# Editing a minibinder against a Flavobacteriaceae stress responsive protein

The target is a stress responsive protein from Flavobacteriaceae.

Target sequence: METTEAACLGRFAHNVYFWFKEPNNEAHRQQMMASCRTLARESQYIQTVHIGTPALSDRDVVDDSFTFSWVVTFANAADQAAYQTEPVHLKFIEEASHLWEKVLVYDSEEINIP

Starting binder: QTFAERLRALDDLAKRAAEEGADVADLERQMRRVKKESPILGYVMALAIHQHLLPGVSRFEFDFNN

Computed backbone of the complex, before any changes:
């Protein structure tokens, strides 16, 4: 398959994991999903998005203790930086951050792709 | 001043501090003081410090209860 755009998309990966204060509160989960969907839809910088919950694993090395994952990609680091102060992202923080007890982020850049 | 405007102002402050060569440890102490009064503002300040003063650090973690 010749999908040069697909191979070039998401050169900067922004991987975010959230732990909730009350992970089994259904109203909180519904709020987080709604806020994530709005951010995904309205951000002008996000190229791809995966909003998830832990996949079950019997492997001890797999950390499945988080409540939600937010896995998004950007064209580059500058776009990720602009996203951080984008009004829809600040609104996301305002709406949802009271749900969180911990946030962990891993940012990565693609390796050389010819 | 709206919440979004306050958060953007915190980011601008960290950006300007980075341009002036501010001490990261001093900003982190300020962030911890802000966090005690407003965990949300502490979080945004921590993001801004990471963004502007910690280039090359690919891992960020924030605990709202500490």
């Amino acid at each position: 398959m010749e999908t040069t755009e697909a191979a070039c998309l998401g050169r900067f990966a922004h991987n975010v994991y959230f732990w909730f204060k009350e992970p089994n509160n259904e109203a909180h989960r519904q709020q987080m999903m709604a806020s994530c969907r709005t951010l995904a839809r309205e951000s002008q910088y996000i190229q791809t998005v995966h909003i998830g919950t832990p996949a079950l694993s019997d492997r001890d090395v797999v950390d499945d203790s988080f409540t939600f994952s937010w896995v998004v990609t950007f064209a580059n680091a500058a776009d990720q930086a602009a996203y951080q102060t984008e009004p829809v992202h600040l609104k996301f923080i305002e709406e949802a951050s009271h749900l969180w007890e911990k946030v962990l982020v891993y940012d990565s850049e693609e390796i050389n792709i010819p | 001043q709206t919440f979004a405007e306050r958060l953007r102002a915190l980011d601008d402050l960290a950006k300007r501090a980075a341009e002036e060569g501010a001490d990261v440890a001093d900003l982190e102490r300020q962030m911890r003081r802000v966090k005690k009064e407003s965990p949300i503002l502490g979080y945004v300040m921590a993001l801004a410090i990471h963004q502007h003063l910690l280039p090359g650090v690919s891992r960020f973690e924030f605990d709202f209860n500490n």

All structures and outcomes here come from computational predictions of the interface, not from measurements.

## Leucine in place of Glu61

Is leucine in place of the binder's Glu61 favourable for predicted binding? Strongly unfavourable. The glutamate, on the binder's strand, lies against the target's Lys102 and Leu104 and forms a salt bridge with the lysine. Leucine cannot pair with that charge, which may be partly why the variant cannot be placed reliably. The starting design remains the incumbent.

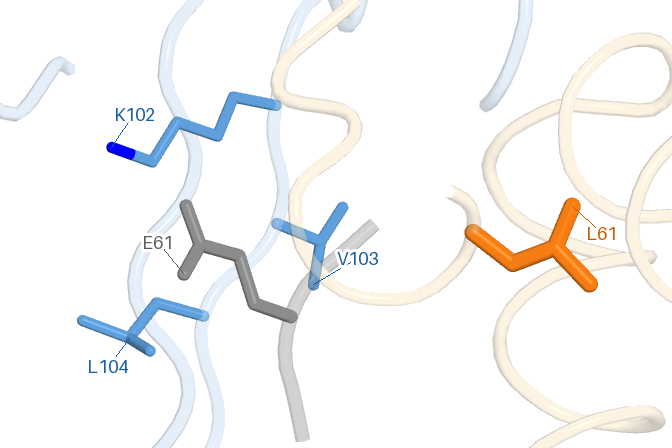
Leucine (orange) in place of Glu61 (gray), overlaid on the earlier pose, with target Lys102, Val103 and Leu104 (blue). The close-ups each come from a single predicted structure, whose polar contacts are dashed; the text goes by what most predictions agree on, which may be fewer bonds.

## Isoleucine in place of Phe60

Any predicted penalty from isoleucine in place of the binder's Phe60? Yes, a large one. Both strand residues touch the target's Val105 and share a backbone hydrogen bond with it. The contacts leave the loss unexplained, though a flat ring may fit better than a branched chain.

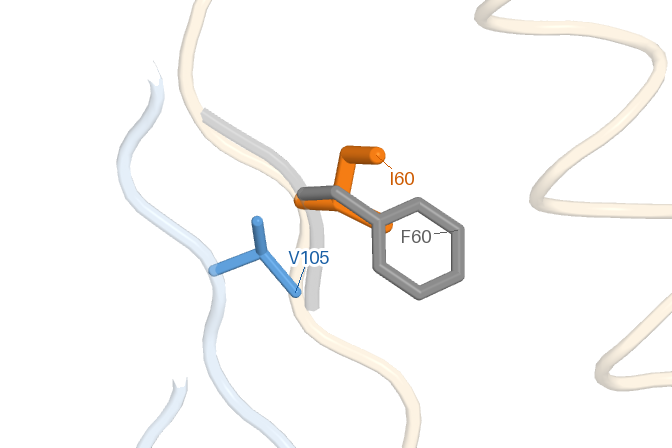
Isoleucine in place of Phe60, with target Val105.

## Methionine in place of Leu47

Does methionine in place of the binder's Leu47 improve modelled binding? No, it is about the same, so the incumbent stays. From the third helix, leucine only grazes the target's Gln84 and Ile93. Methionine also brushes target His89, apparently too lightly to matter.

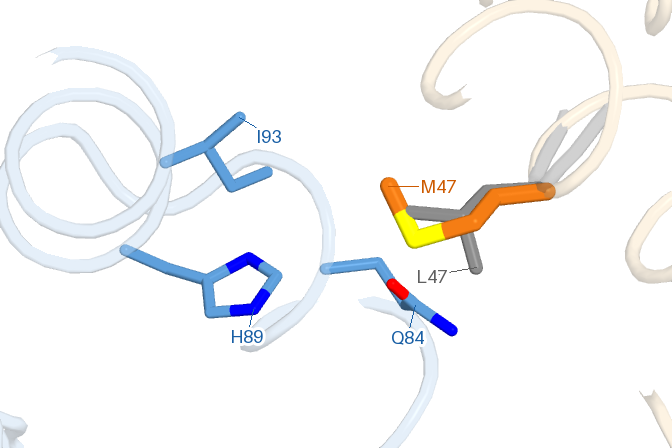
Methionine in place of Leu47, with target Gln84, His89 and Ile93.

## Alanine in place of Phe60

Do the predictions favour alanine in place of the binder's Phe60? They strongly disfavour it, and no dependable binding arrangement emerges. A methyl group probably cannot cover the target's Val105 as the ring does.

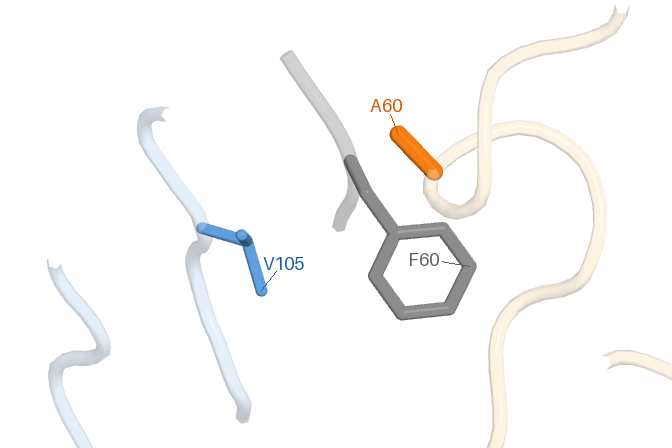
Alanine in place of Phe60, with target Val105.

## Isoleucine in place of Glu61

Is there a computed cost to isoleucine in place of the binder's Glu61? Yes, a clear one. Isoleucine still meets the target's Lys102 and Leu104, but the salt bridge disappears, as does binder Val44's contact with target Ile93. Both hydrophobic replacements lose ground, suggesting that the charge matters.

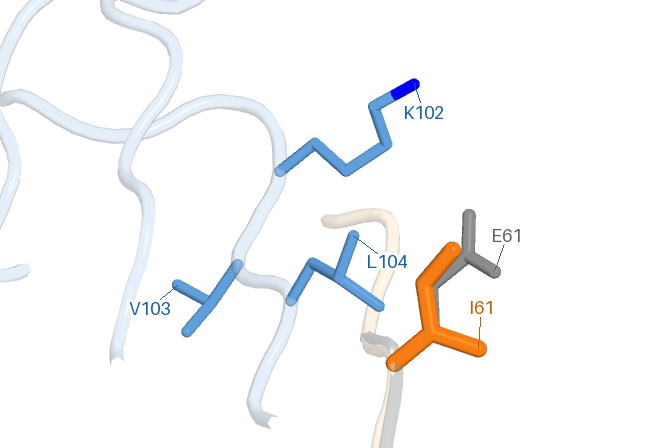
Isoleucine in place of Glu61, with target Lys102, Val103 and Leu104.

## Arginine in place of Phe64

Is arginine in place of the binder's Phe64 a predicted improvement? No, a large regression, with no trustworthy placement on the target. This loop phenylalanine nestles against the target's Ser97, Trp100 and Glu101, making a backbone hydrogen bond to the last. A flexible, charged side chain probably suits that niche poorly.

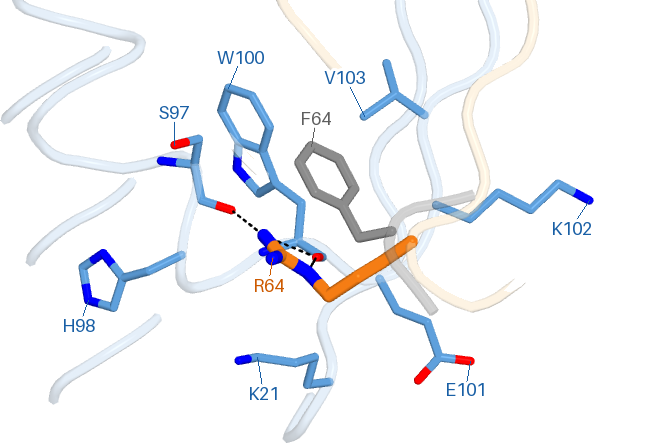
Arginine in place of Phe64, with target residues including Ser97, Trp100 and Glu101.

## Tyrosine in place of Ile40

Is tyrosine in place of the binder's Ile40 expected to help or hurt binding? It hurts badly. Isoleucine, on the third helix, skims the target's Ile93 and Ser97. Tyrosine presses on Ser97, while binder Arg8 gains packing against target Thr85 and a hydrogen bond to its backbone. These gains do not explain the result; the ring may be too bulky here.

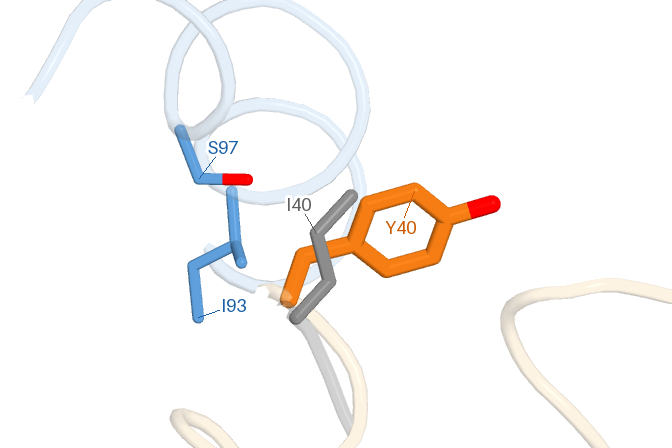
Tyrosine in place of Ile40, with target Ile93 and Ser97.

## Leucine in place of Phe64

Does leucine in place of the binder's Phe64 carry a predicted penalty? Yes, it does. Leucine keeps the backbone bond and the contacts with target Trp100 and Glu101 but loses Ser97. Although binder Asn65 now touches Glu101, the smaller leucine seems to underfill the niche.

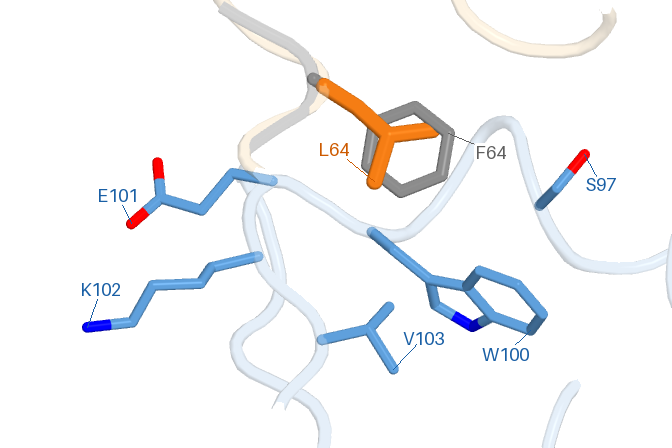
Leucine in place of Phe64, with target residues including Ser97, Trp100 and Glu101.

## Methionine in place of Tyr43

Does methionine in place of the binder's Tyr43 improve computed binding? No, it is a regression. The ring reaches from the third helix across the target's Ile93, Trp100 and Val103, whereas methionine holds only Trp100. That lost coverage apparently outweighs new contacts from binder Leu7 and Ile40 to target Ile93 and Ser97, respectively.

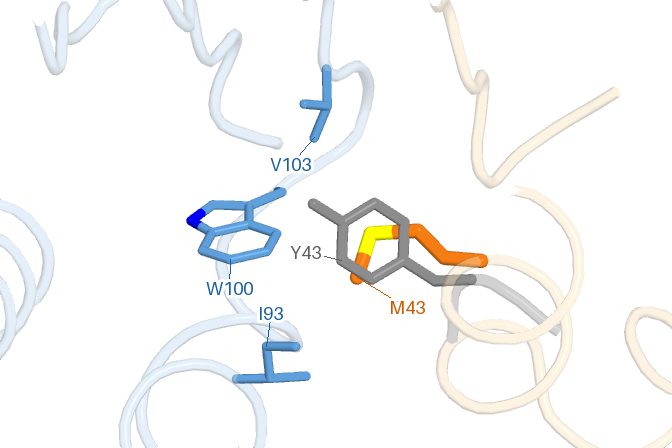
Methionine in place of Tyr43, with target Ile93, Trp100 and Val103.

## Threonine in place of Ile40

Is threonine in place of the binder's Ile40 favourable for predicted binding? Favourable, and this variant becomes the incumbent. Threonine turns a glancing contact with the target's Ser97 into a hydrogen bond, and binder Phe64 gains contact with target Val103. A small hydroxyl-bearing residue seems a better partner for serine than either isoleucine or the much larger tyrosine.

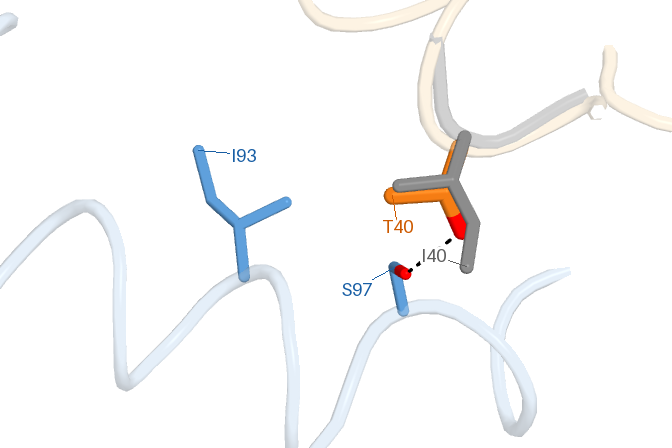
Threonine in place of Ile40, with target Ile93 and Ser97.

## Leucine in place of Arg8

Any modelled penalty from leucine in place of the binder's Arg8? None; it is a bonus, and the edit joins Thr40 in the incumbent. Before this step, the first-helix arginine hydrogen bonds to the backbone of target Thr85. Leucine instead rests against target Thr85 and Leu90, and that nonpolar packing appears to be worth more.

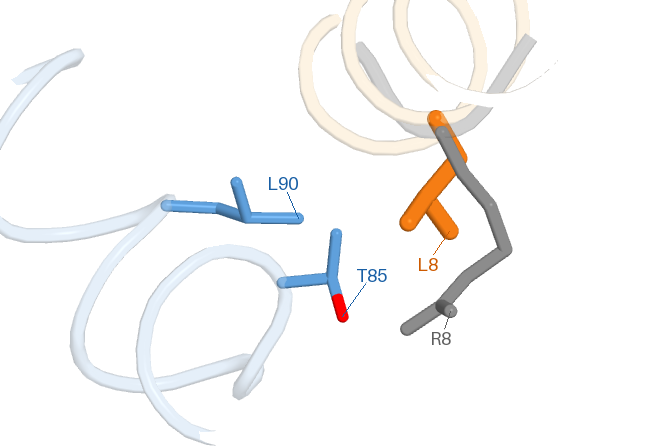
Leucine in place of Arg8, with target Thr85 and Leu90.

## Histidine in place of Phe3

Is histidine in place of the binder's Phe3 expected to improve binding? No, it is a setback. Both rings lean from the first helix onto the target's Glu94, so the contacts do not show why. Perhaps the smaller, more polar histidine buries less nonpolar surface.

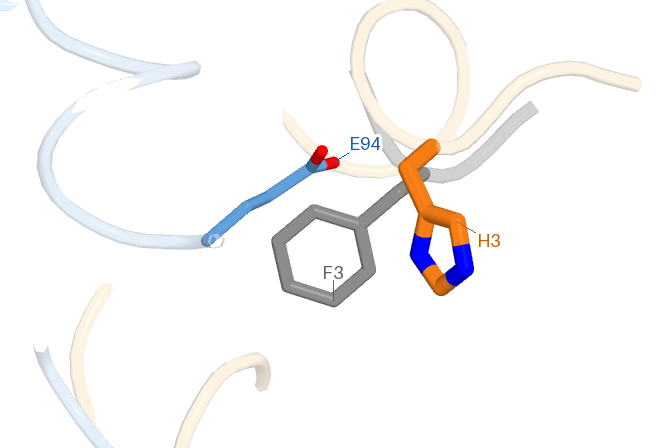
Histidine in place of Phe3, with target Glu94.

## Phenylalanine in place of Tyr43

Is phenylalanine in place of the binder's Tyr43 favourable or unfavourable? Neither; it is predicted to be neutral, and tyrosine stays. Both cover the target's Ile93, Trp100 and Val103, suggesting that the ring does the work and the hydroxyl adds little.

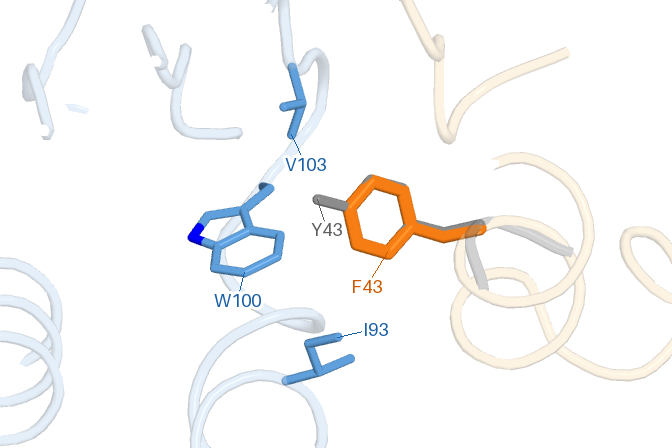
Phenylalanine in place of Tyr43, with target Ile93, Trp100 and Val103.

## Glycine in place of Arg59

Does glycine in place of the binder's Arg59 cost any predicted affinity? Yes, a great deal. Arginine lies along the target's Leu104 and Tyr106 and hydrogen bonds to the tyrosine. Glycine, lacking a side chain, scarcely reaches target Val105 and Tyr106, and may also loosen the binder's strand.

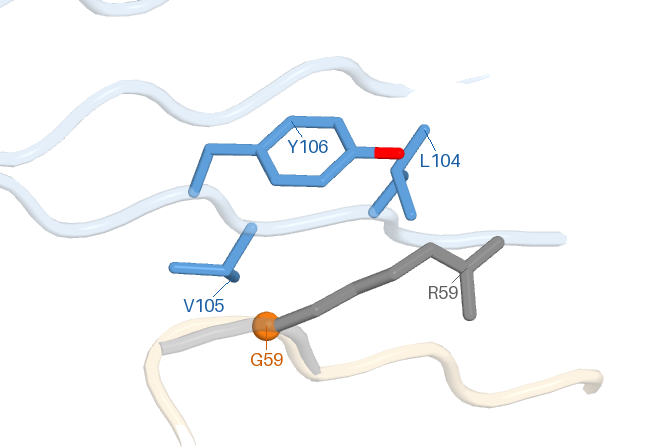
Glycine in place of Arg59, with target Leu104, Val105 and Tyr106.

## Serine in place of Asp11

Does serine in place of the binder's Asp11 strengthen modelled binding? No, it weakens it. Aspartate, on the first helix, sits against the target's Thr85. Serine makes only faint contact, probably because it is shorter.

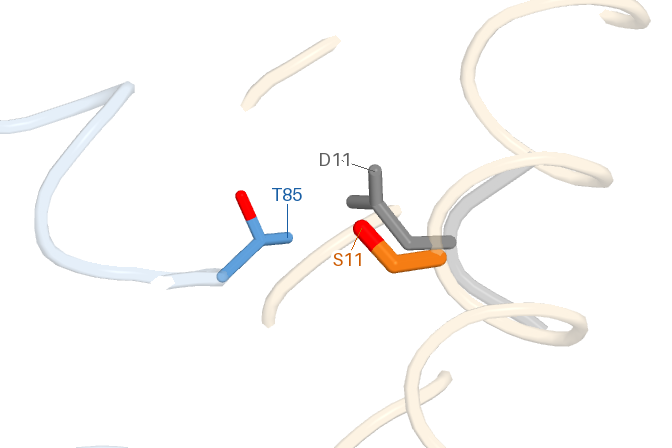
Serine in place of Asp11, with target Thr85.

## Glutamine in place of Leu54

Does glutamine in place of the binder's Leu54 help or hurt computed binding? Neither, so the incumbent keeps leucine. This loop position has no lasting contact with the target in either form, which likely explains its tolerance.

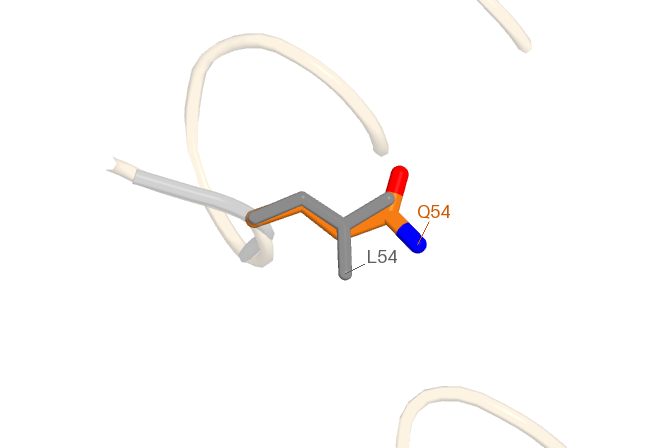
Glutamine in place of Leu54, with no target residue near enough to draw.

## Alanine in place of Leu7

Any predicted penalty from alanine in place of the binder's Leu7? None; it is a gain, and the edit is kept. Alanine preserves this first-helix contact with the target's Leu90. Meanwhile, binder Phe3 adds contacts with target Leu90 and Ile93, and binder Phe64 regains target Ser97, a contact it has in the starting design. The smaller residue may let the binder settle closer.

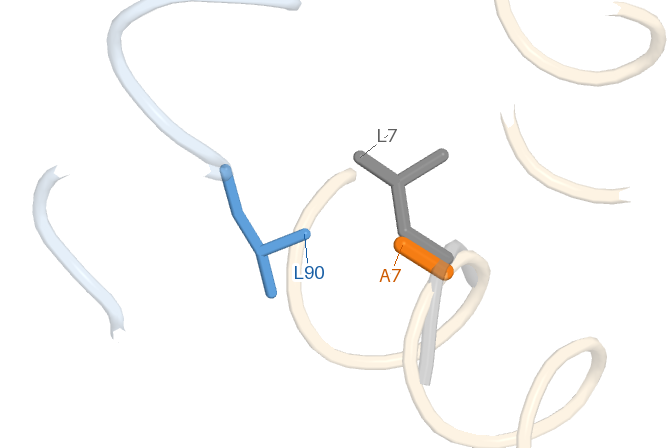
Alanine in place of Leu7, with target Leu90.

## What this target wants from a binder

The best design carries alanine in place of Leu7, leucine in place of Arg8 and threonine in place of Ile40. Its predicted binding is far better than the starting design's, and its interface is modelled with confidence.

Final binder: QTFAERALALDDLAKRAAEEGADVADLERQMRRVKKESPTLGYVMALAIHQHLLPGVSRFEFDFNN

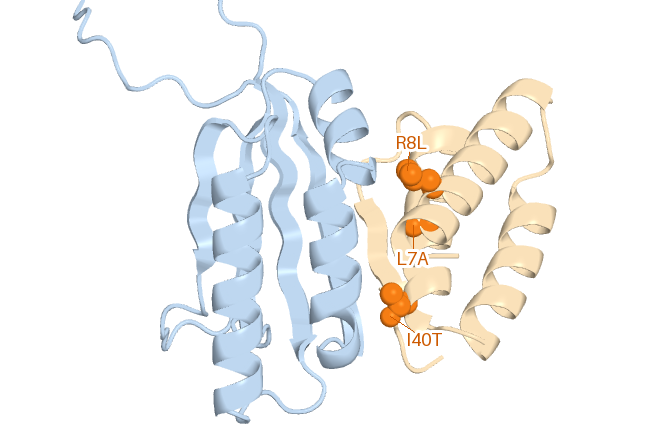
The final complex, with the target pale blue, the binder pale orange and the changed side chains as orange spheres.

The predictions favour a binder whose residues 58, 60, 62 and 64 pair backbone to backbone with the target from Asp107 to Glu101. Along this stretch they prefer arginine at 59 for target Leu104 and Tyr106, phenylalanine at 60 for target Val105, glutamate at 61 for target Lys102, and phenylalanine at 64 beside target Trp100.

On the binder's helices, they favour an aromatic ring at 43 over target Ile93, Trp100 and Val103, and a small hydrogen-bonding residue at 40 facing target Ser97. Binder Phe3, Ala7 and Leu8 supply nonpolar cover for target Leu90, while binder Asp11 reaches target Thr85. Binder positions 47 and 54 tolerate the one edit tried at each.

The predictions argue against replacing the interface rings with non-aromatic or more polar residues (methionine at 43, histidine at 3), removing the charge at 61, shortening 59 or 11, and adding bulk at 40.